The site on this target, a HicB-like antitoxin domain-containing protein, poses a mixed chemical problem. Aromatic and aliphatic side chains lie among glutamates, a histidine and glycine-rich stretches of backbone. A binder has to cover the nonpolar surface while giving new partners to any polar groups it takes out of water.

The target sequence: MIELEYSLIIEATEEPDYFGFYSPDLEGFTGIGHSVEDCLYKAKWGMIEHVDLLKEQGLPVPPKNPDPKIIIQNEQRLESVTS

The starting binder, a 126-residue nanobody: QVQLQESGGGLVQAGGSLRLSCAASGRTYSIVIMGWYRQAPGKEREFVATINFHGRTYYADSVKGRFTISRDNAKNTVYLQMNSLKPEDTAVYYCAAPSPGRFSILLRKPKDYAYWGQGTQVTVSS

Backbone model:
Amino acid sequence: MIELEYSLIIEATEEPDYFGFYSPDLEGFTGIGHSVEDCLYKAKWGMIEHVDLLKEQGLPVPPKNPDPKIIIQNEQRLESVTS
Amino acid sequence: QVQLQESGGGLVQAGGSLRLSCAASGRTYSIVIMGWYRQAPGKEREFVATINFHGRTYYADSVKGRFTISRDNAKNTVYLQMNSLKPEDTAVYYCAAPSPGRFSILLRKPKDYAYWGQGTQVTVSS
């Protein structure tokens, strides 16, 4: 079982082997996988990298989520907000 | 395989504006993050901005508030709107996409990027 330190949202798309993922706990962390399992493996390593980059750049590291969720939902569109 | 091509560079006076475009071709749906870098004469490539698949953005401090990165997923194109340009912004601007398996918008080092365009010159005169 893959254990994550932060919550993960996996987005199903109209294409059967194309999934997006991101974390509500880690802004700017996002990826693509070909299955839910692929997303989980990629997210585990990707979250470690993202946290390392936060530390390297002197940015605040979000506290570990004591109860991380893995949620599968339909694809949604997020707009970049400059404000 | 991804090919990136920049356009929109040119000569502009200080205080002016310019919009760069980066068209991606090939396996474009594998591009999760796209970024802009610049290289002034005698300097290393410098991070400018990144945008991800969901429209989240990250900027170098030197351009924050003046530059805006955006993307049009239907055209597989990323833009860099550059306002309030300064002579210090003079450089060749490159668009780039990271190595496979990298997912953080915080990637800032050129070695983190596997795909690069040929570059477009931006010259800001005083």

All structures and outcomes here are computed, and none is measured. Numbering runs sequentially along each chain, without an antibody scheme. Each design edits the best one so far, called the baseline.

## Design 1: Y29Q

Let's talk about Y29Q, in CDR1. It leaves predicted binding about the same. The tyrosine rests against target Y18. Glutamine gives up that packing, keeps the backbone hydrogen bond to Y18 and adds a hydrogen bond to target E15. With small shifts elsewhere, the exchange seems to come out even, and Y29 stays.

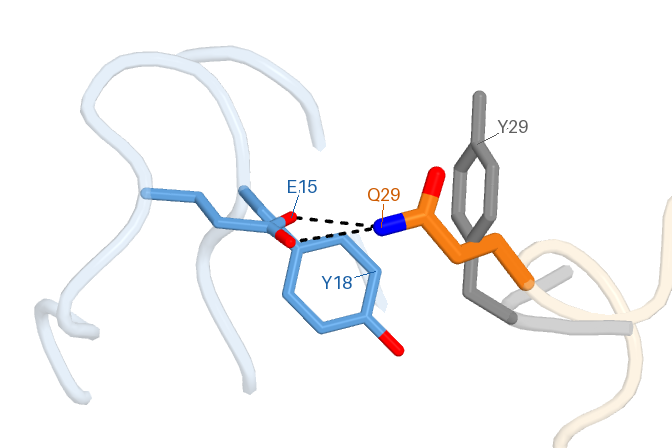
Y29Q beside target E15 and Y18, with the old side chain gray, the new one orange and target residues blue. The close-ups each come from a single predicted structure, whose polar contacts are dashed; a bond that most other predictions lack is treated as absent in the text.

## Design 2: R108Y

For this binder, R108Y in CDR3 hinders predicted binding. The arginine lies against target Q57, and a rigid ring may fit there less well than a flexible chain. The variant cannot be placed reliably on the target, so that remains a guess.

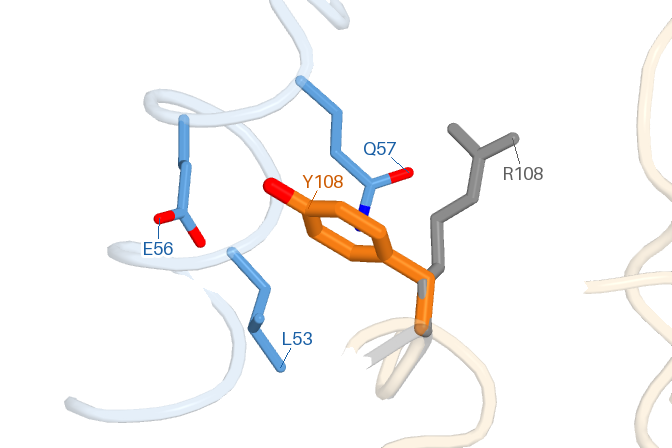
R108Y with target L53, E56 and Q57.

## Design 3: F103L

Relative to the baseline, F103L makes the modelled interaction weaker. This CDR3 phenylalanine sits among target F21, F29, T30, G31 and K42, while its backbone hydrogen-bonds to that of T30. Leucine is also hydrophobic but lacks the broad, flat face, which may matter here. Its own contacts are uncertain.

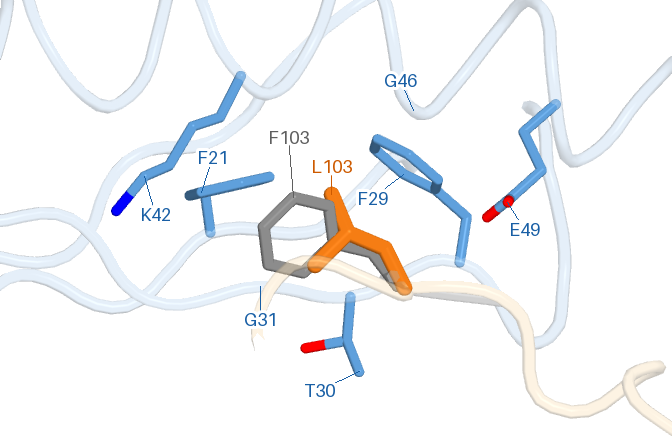
F103L among target F21, F29, T30, G31 and K42.

## Design 4: I105Y

Carrying I105Y, the binder is predicted to bind worse than the baseline. I105, in CDR3, lies over target G28, and their backbones share a hydrogen bond. Glycine allows a close approach that a bulky tyrosine might obstruct, though there is no dependable model of the variant to check.

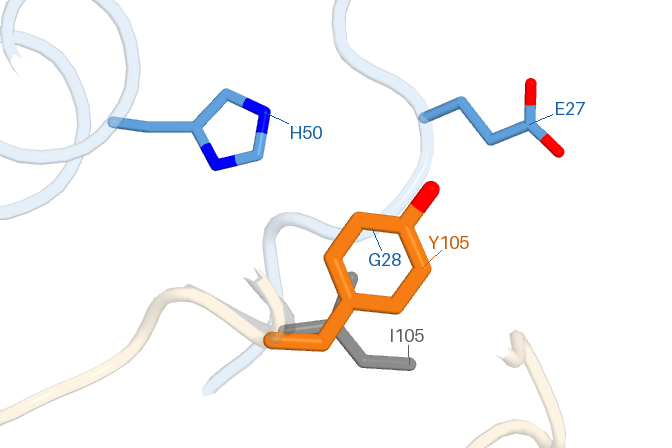
I105Y near target E27, G28 and H50.

## Design 5: K109Y

The K109Y variant is about level with the baseline in predicted binding. The CDR3 lysine forms a salt bridge with target E56, and tyrosine hydrogen-bonds to the same glutamate. A positive charge therefore seems dispensable when another donor takes its place. K109 is retained.

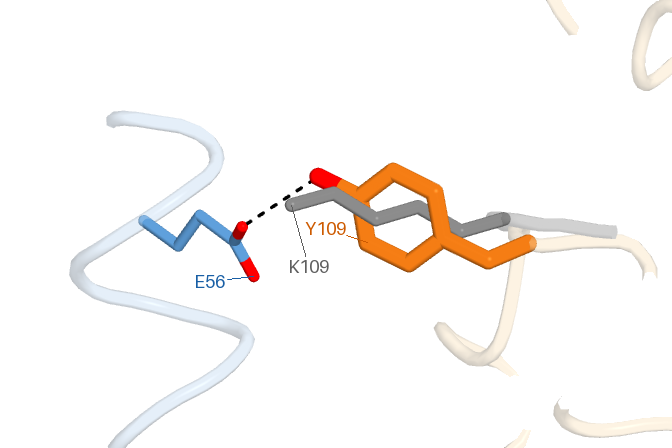
K109Y beside target E56.

## Design 6: I105V

Now consider I105V. It hurts predicted binding. Valine keeps isoleucine's branching and loses just one carbon, yet no trustworthy arrangement against target G28 emerges. Since both a larger and a smaller residue do worse, the position probably depends on isoleucine's particular shape.

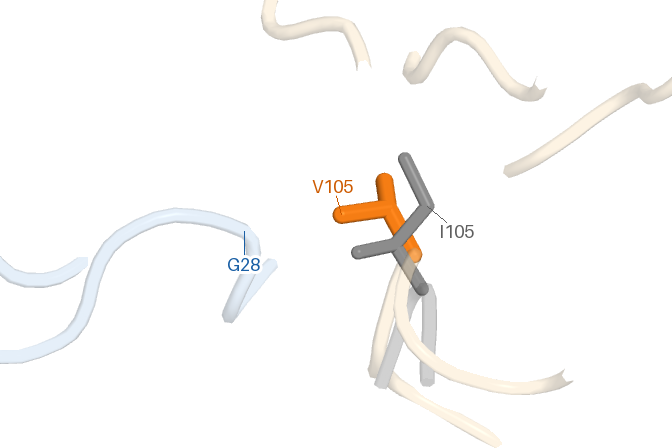
I105V beside target G28.

## Design 7: L106N

For this binder, L106N greatly hinders predicted binding. The CDR3 leucine nestles among target H50, L53, L54 and L59, with a backbone hydrogen bond to Q57. Asparagine is similar in size, but its amide would likely pay to leave water for such a leucine-rich patch. Where it actually sits is unresolved.

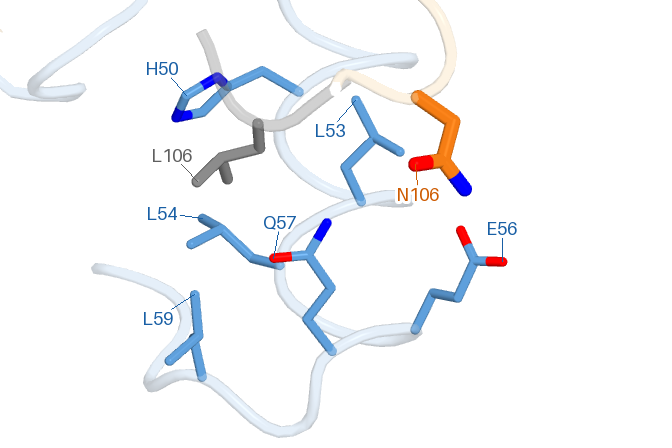
L106N, overlaid on the baseline's pose, with target H50, L53, L54, Q57 and L59.

## Design 8: S104Q

Relative to the baseline, S104Q makes the computed interaction much weaker. This small CDR3 serine both touches and hydrogen-bonds to target H50. Glutamine can also form hydrogen bonds, but is probably too long for the space. The variant has no reliable bound structure to confirm this.

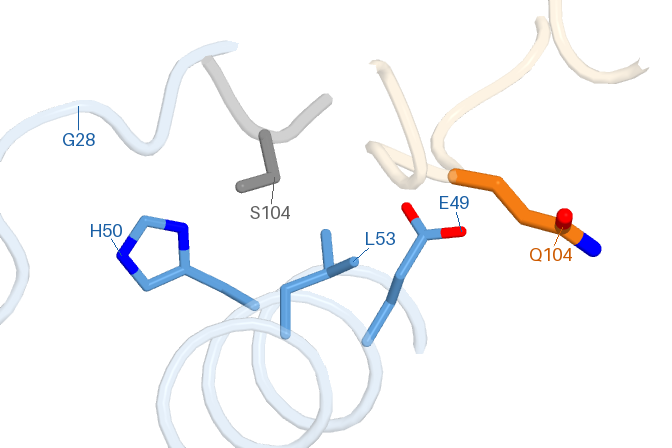
S104Q, overlaid on the baseline's pose, with target G28, E49, H50 and L53.

## Design 9: F53I

Carrying F53I in CDR2, the binder is predicted to bind better than the baseline. Phenylalanine only grazes target Y18 and E75, and isoleucine brushes just as lightly against target T30 and I32. Such faint contacts do not explain the gain. F53I is carried forward into a new baseline.

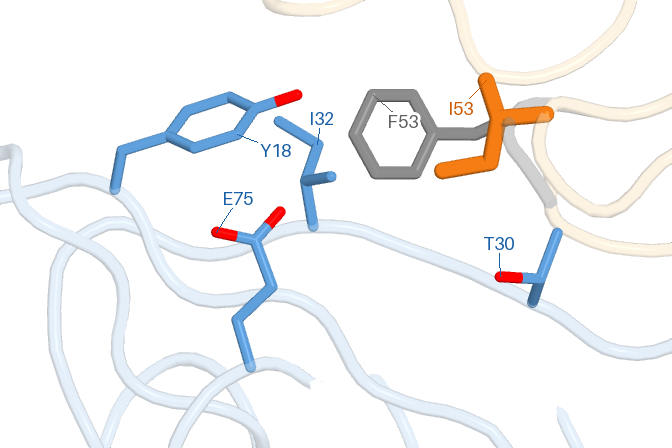
F53I with target Y18, T30, I32 and E75.

## Design 10: Y29S, V32N, N52D and R108K

The variant with Y29S, V32N, N52D and R108K is a stronger predicted binder than the baseline. In CDR1, S29 loses most of its contact with target Y18, while N32 keeps valine's packing against target G31 and I32 and adds a hydrogen bond to the T30 backbone. D52 in CDR2 still touches target T30, and K108 still touches target Q57.

Nearby, binder I33 and I53 settle against target T30 and I32 respectively. Binder R56 trades its salt bridge with target E27 for a hydrogen bond to the backbone of target F29. Better pairing with this stretch of backbone could explain the gain, but no single edit can take the credit. All four enter the baseline.

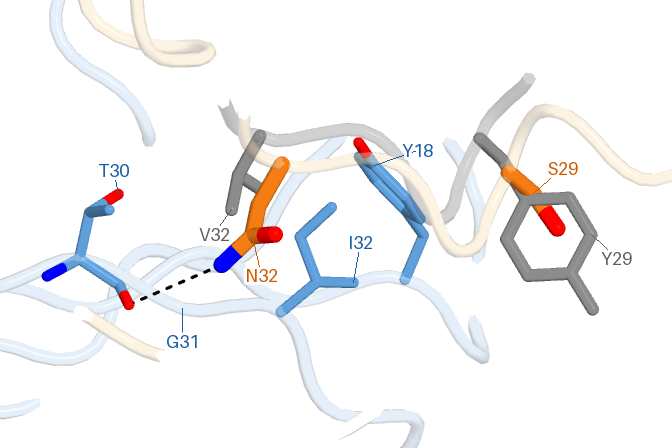
V32N and Y29S with target Y18, T30, G31 and I32.

## Design 11: F103S

Let's talk about F103S. It hurts predicted binding. In this baseline, F103 also reaches target G46 and makes a backbone hydrogen bond to target E49. Serine retains only the contact with target F29 and the backbone pairing with T30, presumably leaving much of the ring's space empty.

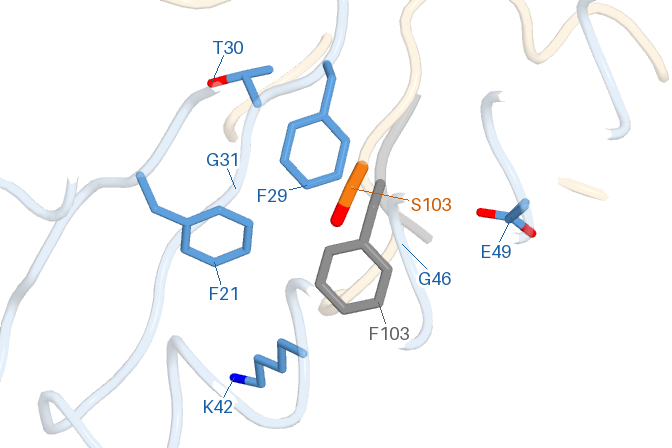
F103S among target F21, F29, T30, G46 and E49.

## Design 12: F103L

For the current binder, F103L greatly hinders predicted binding. Leucine preserves the backbone hydrogen bonds and most of the packing, but misses target G31. Elsewhere, binder L106 loses target L59, and binder R56 loses its bond to target F29. An imperfect fit here may disturb other parts of the interface, although the contacts do not clearly explain why leucine costs more than serine.

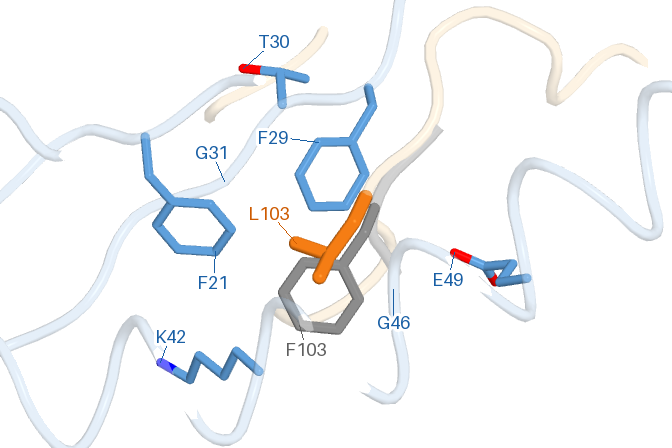
F103L among target F21, F29, G31, K42 and G46.

## Design 13: F103V

Relative to the baseline, F103V makes the modelled interaction much weaker. Valine still touches target F21, F29 and G46 and pairs with the T30 backbone, but loses G31, K42 and the bond to E49. Binder R102 also stops packing against target E49. Hydrophobicity alone appears to be no substitute for the ring.

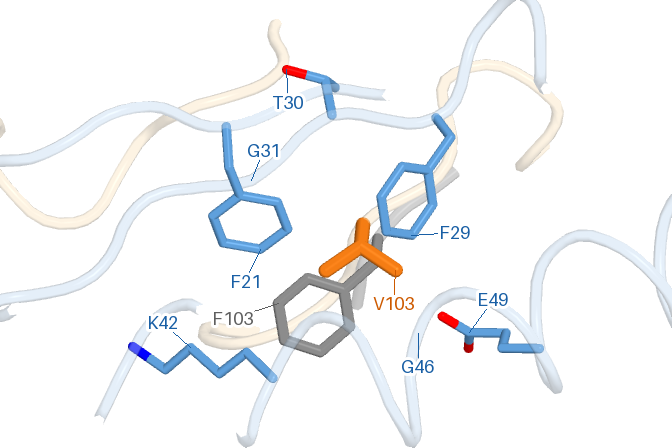
F103V among target F21, F29, G31, K42, G46 and E49.

## Design 14: D52S, S99T, R102Y and F103S

Carrying D52S, S99T, R102Y and F103S, the binder is expected to bind far worse than the baseline. The edits remove the F103 ring, the charge that pairs R102 with target E49, and the carboxylate beside target T30. S99 has no consistent target contact to lose. The variant's placement is uncertain, and although F103S is harmful alone, the loss cannot be divided among the edits.

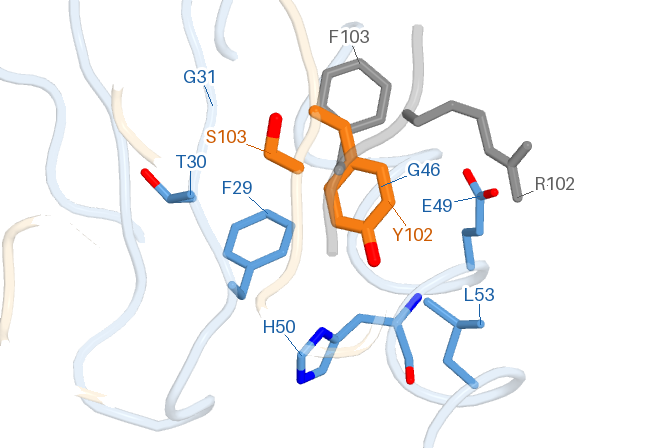
F103S and R102Y with target F29, T30, G46, E49 and H50.

## Design 15: N32S, H54F, G101D and F103V

The variant with N32S, H54F, G101D and F103V is a weaker predicted binder than the baseline. S32 loses the hydrogen bond to the target T30 backbone, V103 sheds the same contacts as before, and D101 only skims target K42. In CDR2, F54 lies against target F21, Y22 and T30. The drop is smaller than with F103V alone, which suggests that something among the other edits compensates. The set is not kept.

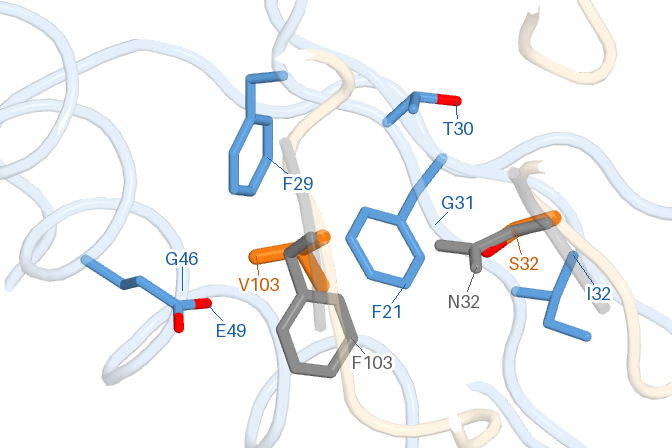
F103V and N32S with target F21, F29, T30, G31 and I32.

## Design 16: H54F

Now take H54F by itself. It helps predicted binding. Histidine touches target Y22 and hydrogen-bonds to T30. Phenylalanine gives up that bond and spreads across target E11, G20, F21 and Y22. Covering this partly aromatic strand surface with a nonpolar ring seems to be worth more than the polar contact. H54F joins the baseline, a reminder that a losing combination can contain a useful edit.

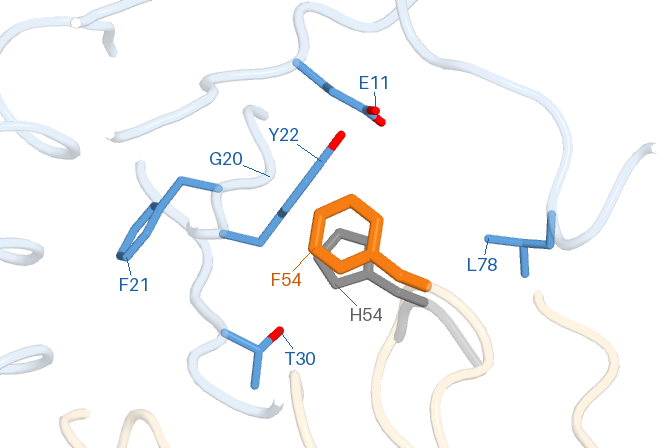
H54F with target E11, G20, F21, Y22 and T30.

## Design 17: I31L

For this binder, I31L in CDR1 helps predicted binding. Both side chains make only glancing contact with target I32. Next door, binder N32 replaces its hydrogen bond to the target T30 backbone with a different one to the same residue and leaves G31, while binder F54 leaves target E11. The benefit may come through loop shape, but the contacts do not establish a cause. I31L is carried forward.

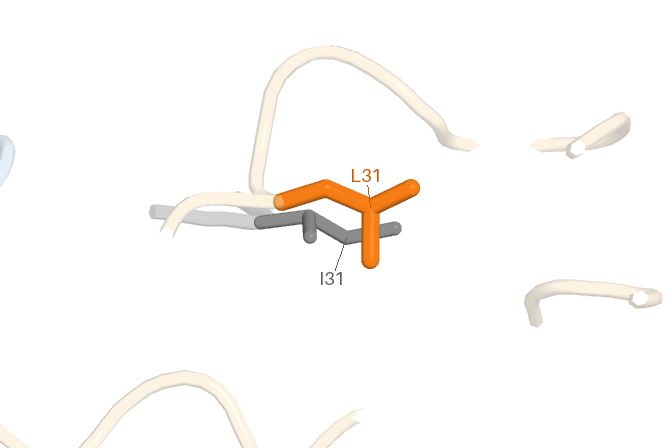
I31L, with no target residue near enough to be drawn.

## Design 18: D52A

Relative to the baseline, D52A makes the predicted interaction much weaker. By now D52 hydrogen-bonds to target T30 as well as touching it. Alanine keeps the contact but cannot make the bond, and binder F54 loses target F21. New contacts from binder N32 to T30 do not make up the difference. The aspartate plausibly both engages T30 and helps position CDR2, and it stays.

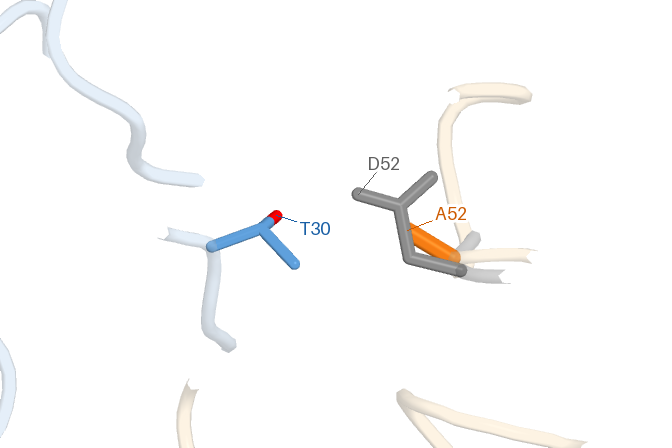
D52A beside target T30.

## The final design

The best design overall is design 17, which carries Y29S, I31L, V32N, N52D, F53I, H54F and R108K. It is predicted to bind far better than the starting nanobody, and its interface is modelled with confidence.

Its sequence: QVQLQESGGGLVQAGGSLRLSCAASGRTSSLNIMGWYRQAPGKEREFVATIDIFGRTYYADSVKGRFTISRDNAKNTVYLQMNSLKPEDTAVYYCAAPSPGRFSILLKKPKDYAYWGQGTQVTVSS

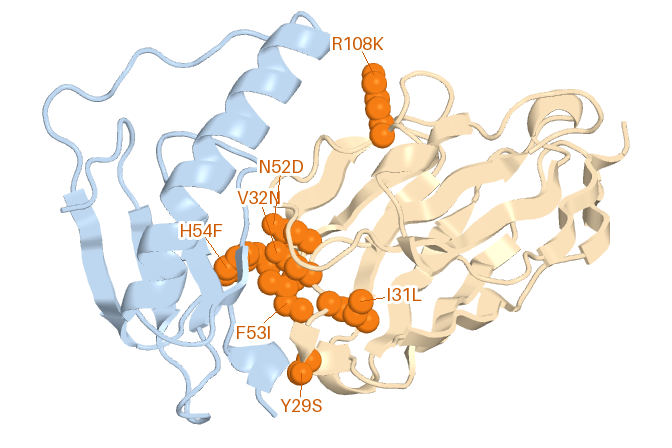
The whole final complex, with the target pale blue, the binder pale orange and side chains that differ from the start as orange spheres.

## What this target wants

The predictions favor a closely fitted CDR3 core at binder positions 103 to 106. F103 supplies an aromatic ring against target F21, F29 and G31, and S104 offers a small hydroxyl-bearing side chain to target H50. I105 fits over target G28, and L106 covers the target's L53, L54 and L59. Backbone hydrogen bonds to target T30 and G28 align the segment. On either side, binder R102 and K109 pair with target E49 and E56, though tyrosine serves about as well at 109.

Around target T30, the predictions favor short polar side chains: aspartate at binder position 52 and, less certainly, asparagine at 32, which is never tested alone. They prefer phenylalanine at 54, over target F21 and Y22. Isoleucine at 53 and leucine at 31 also help, for reasons the contacts leave open.

The changes they disfavor are a smaller, nonaromatic residue at 103, a long side chain at 104, a change of size at 105, a polar residue at 106, tyrosine at 108 and alanine at 52. In the CDR3 core, even edits that look conservative, such as F103L and I105V, weaken predicted binding.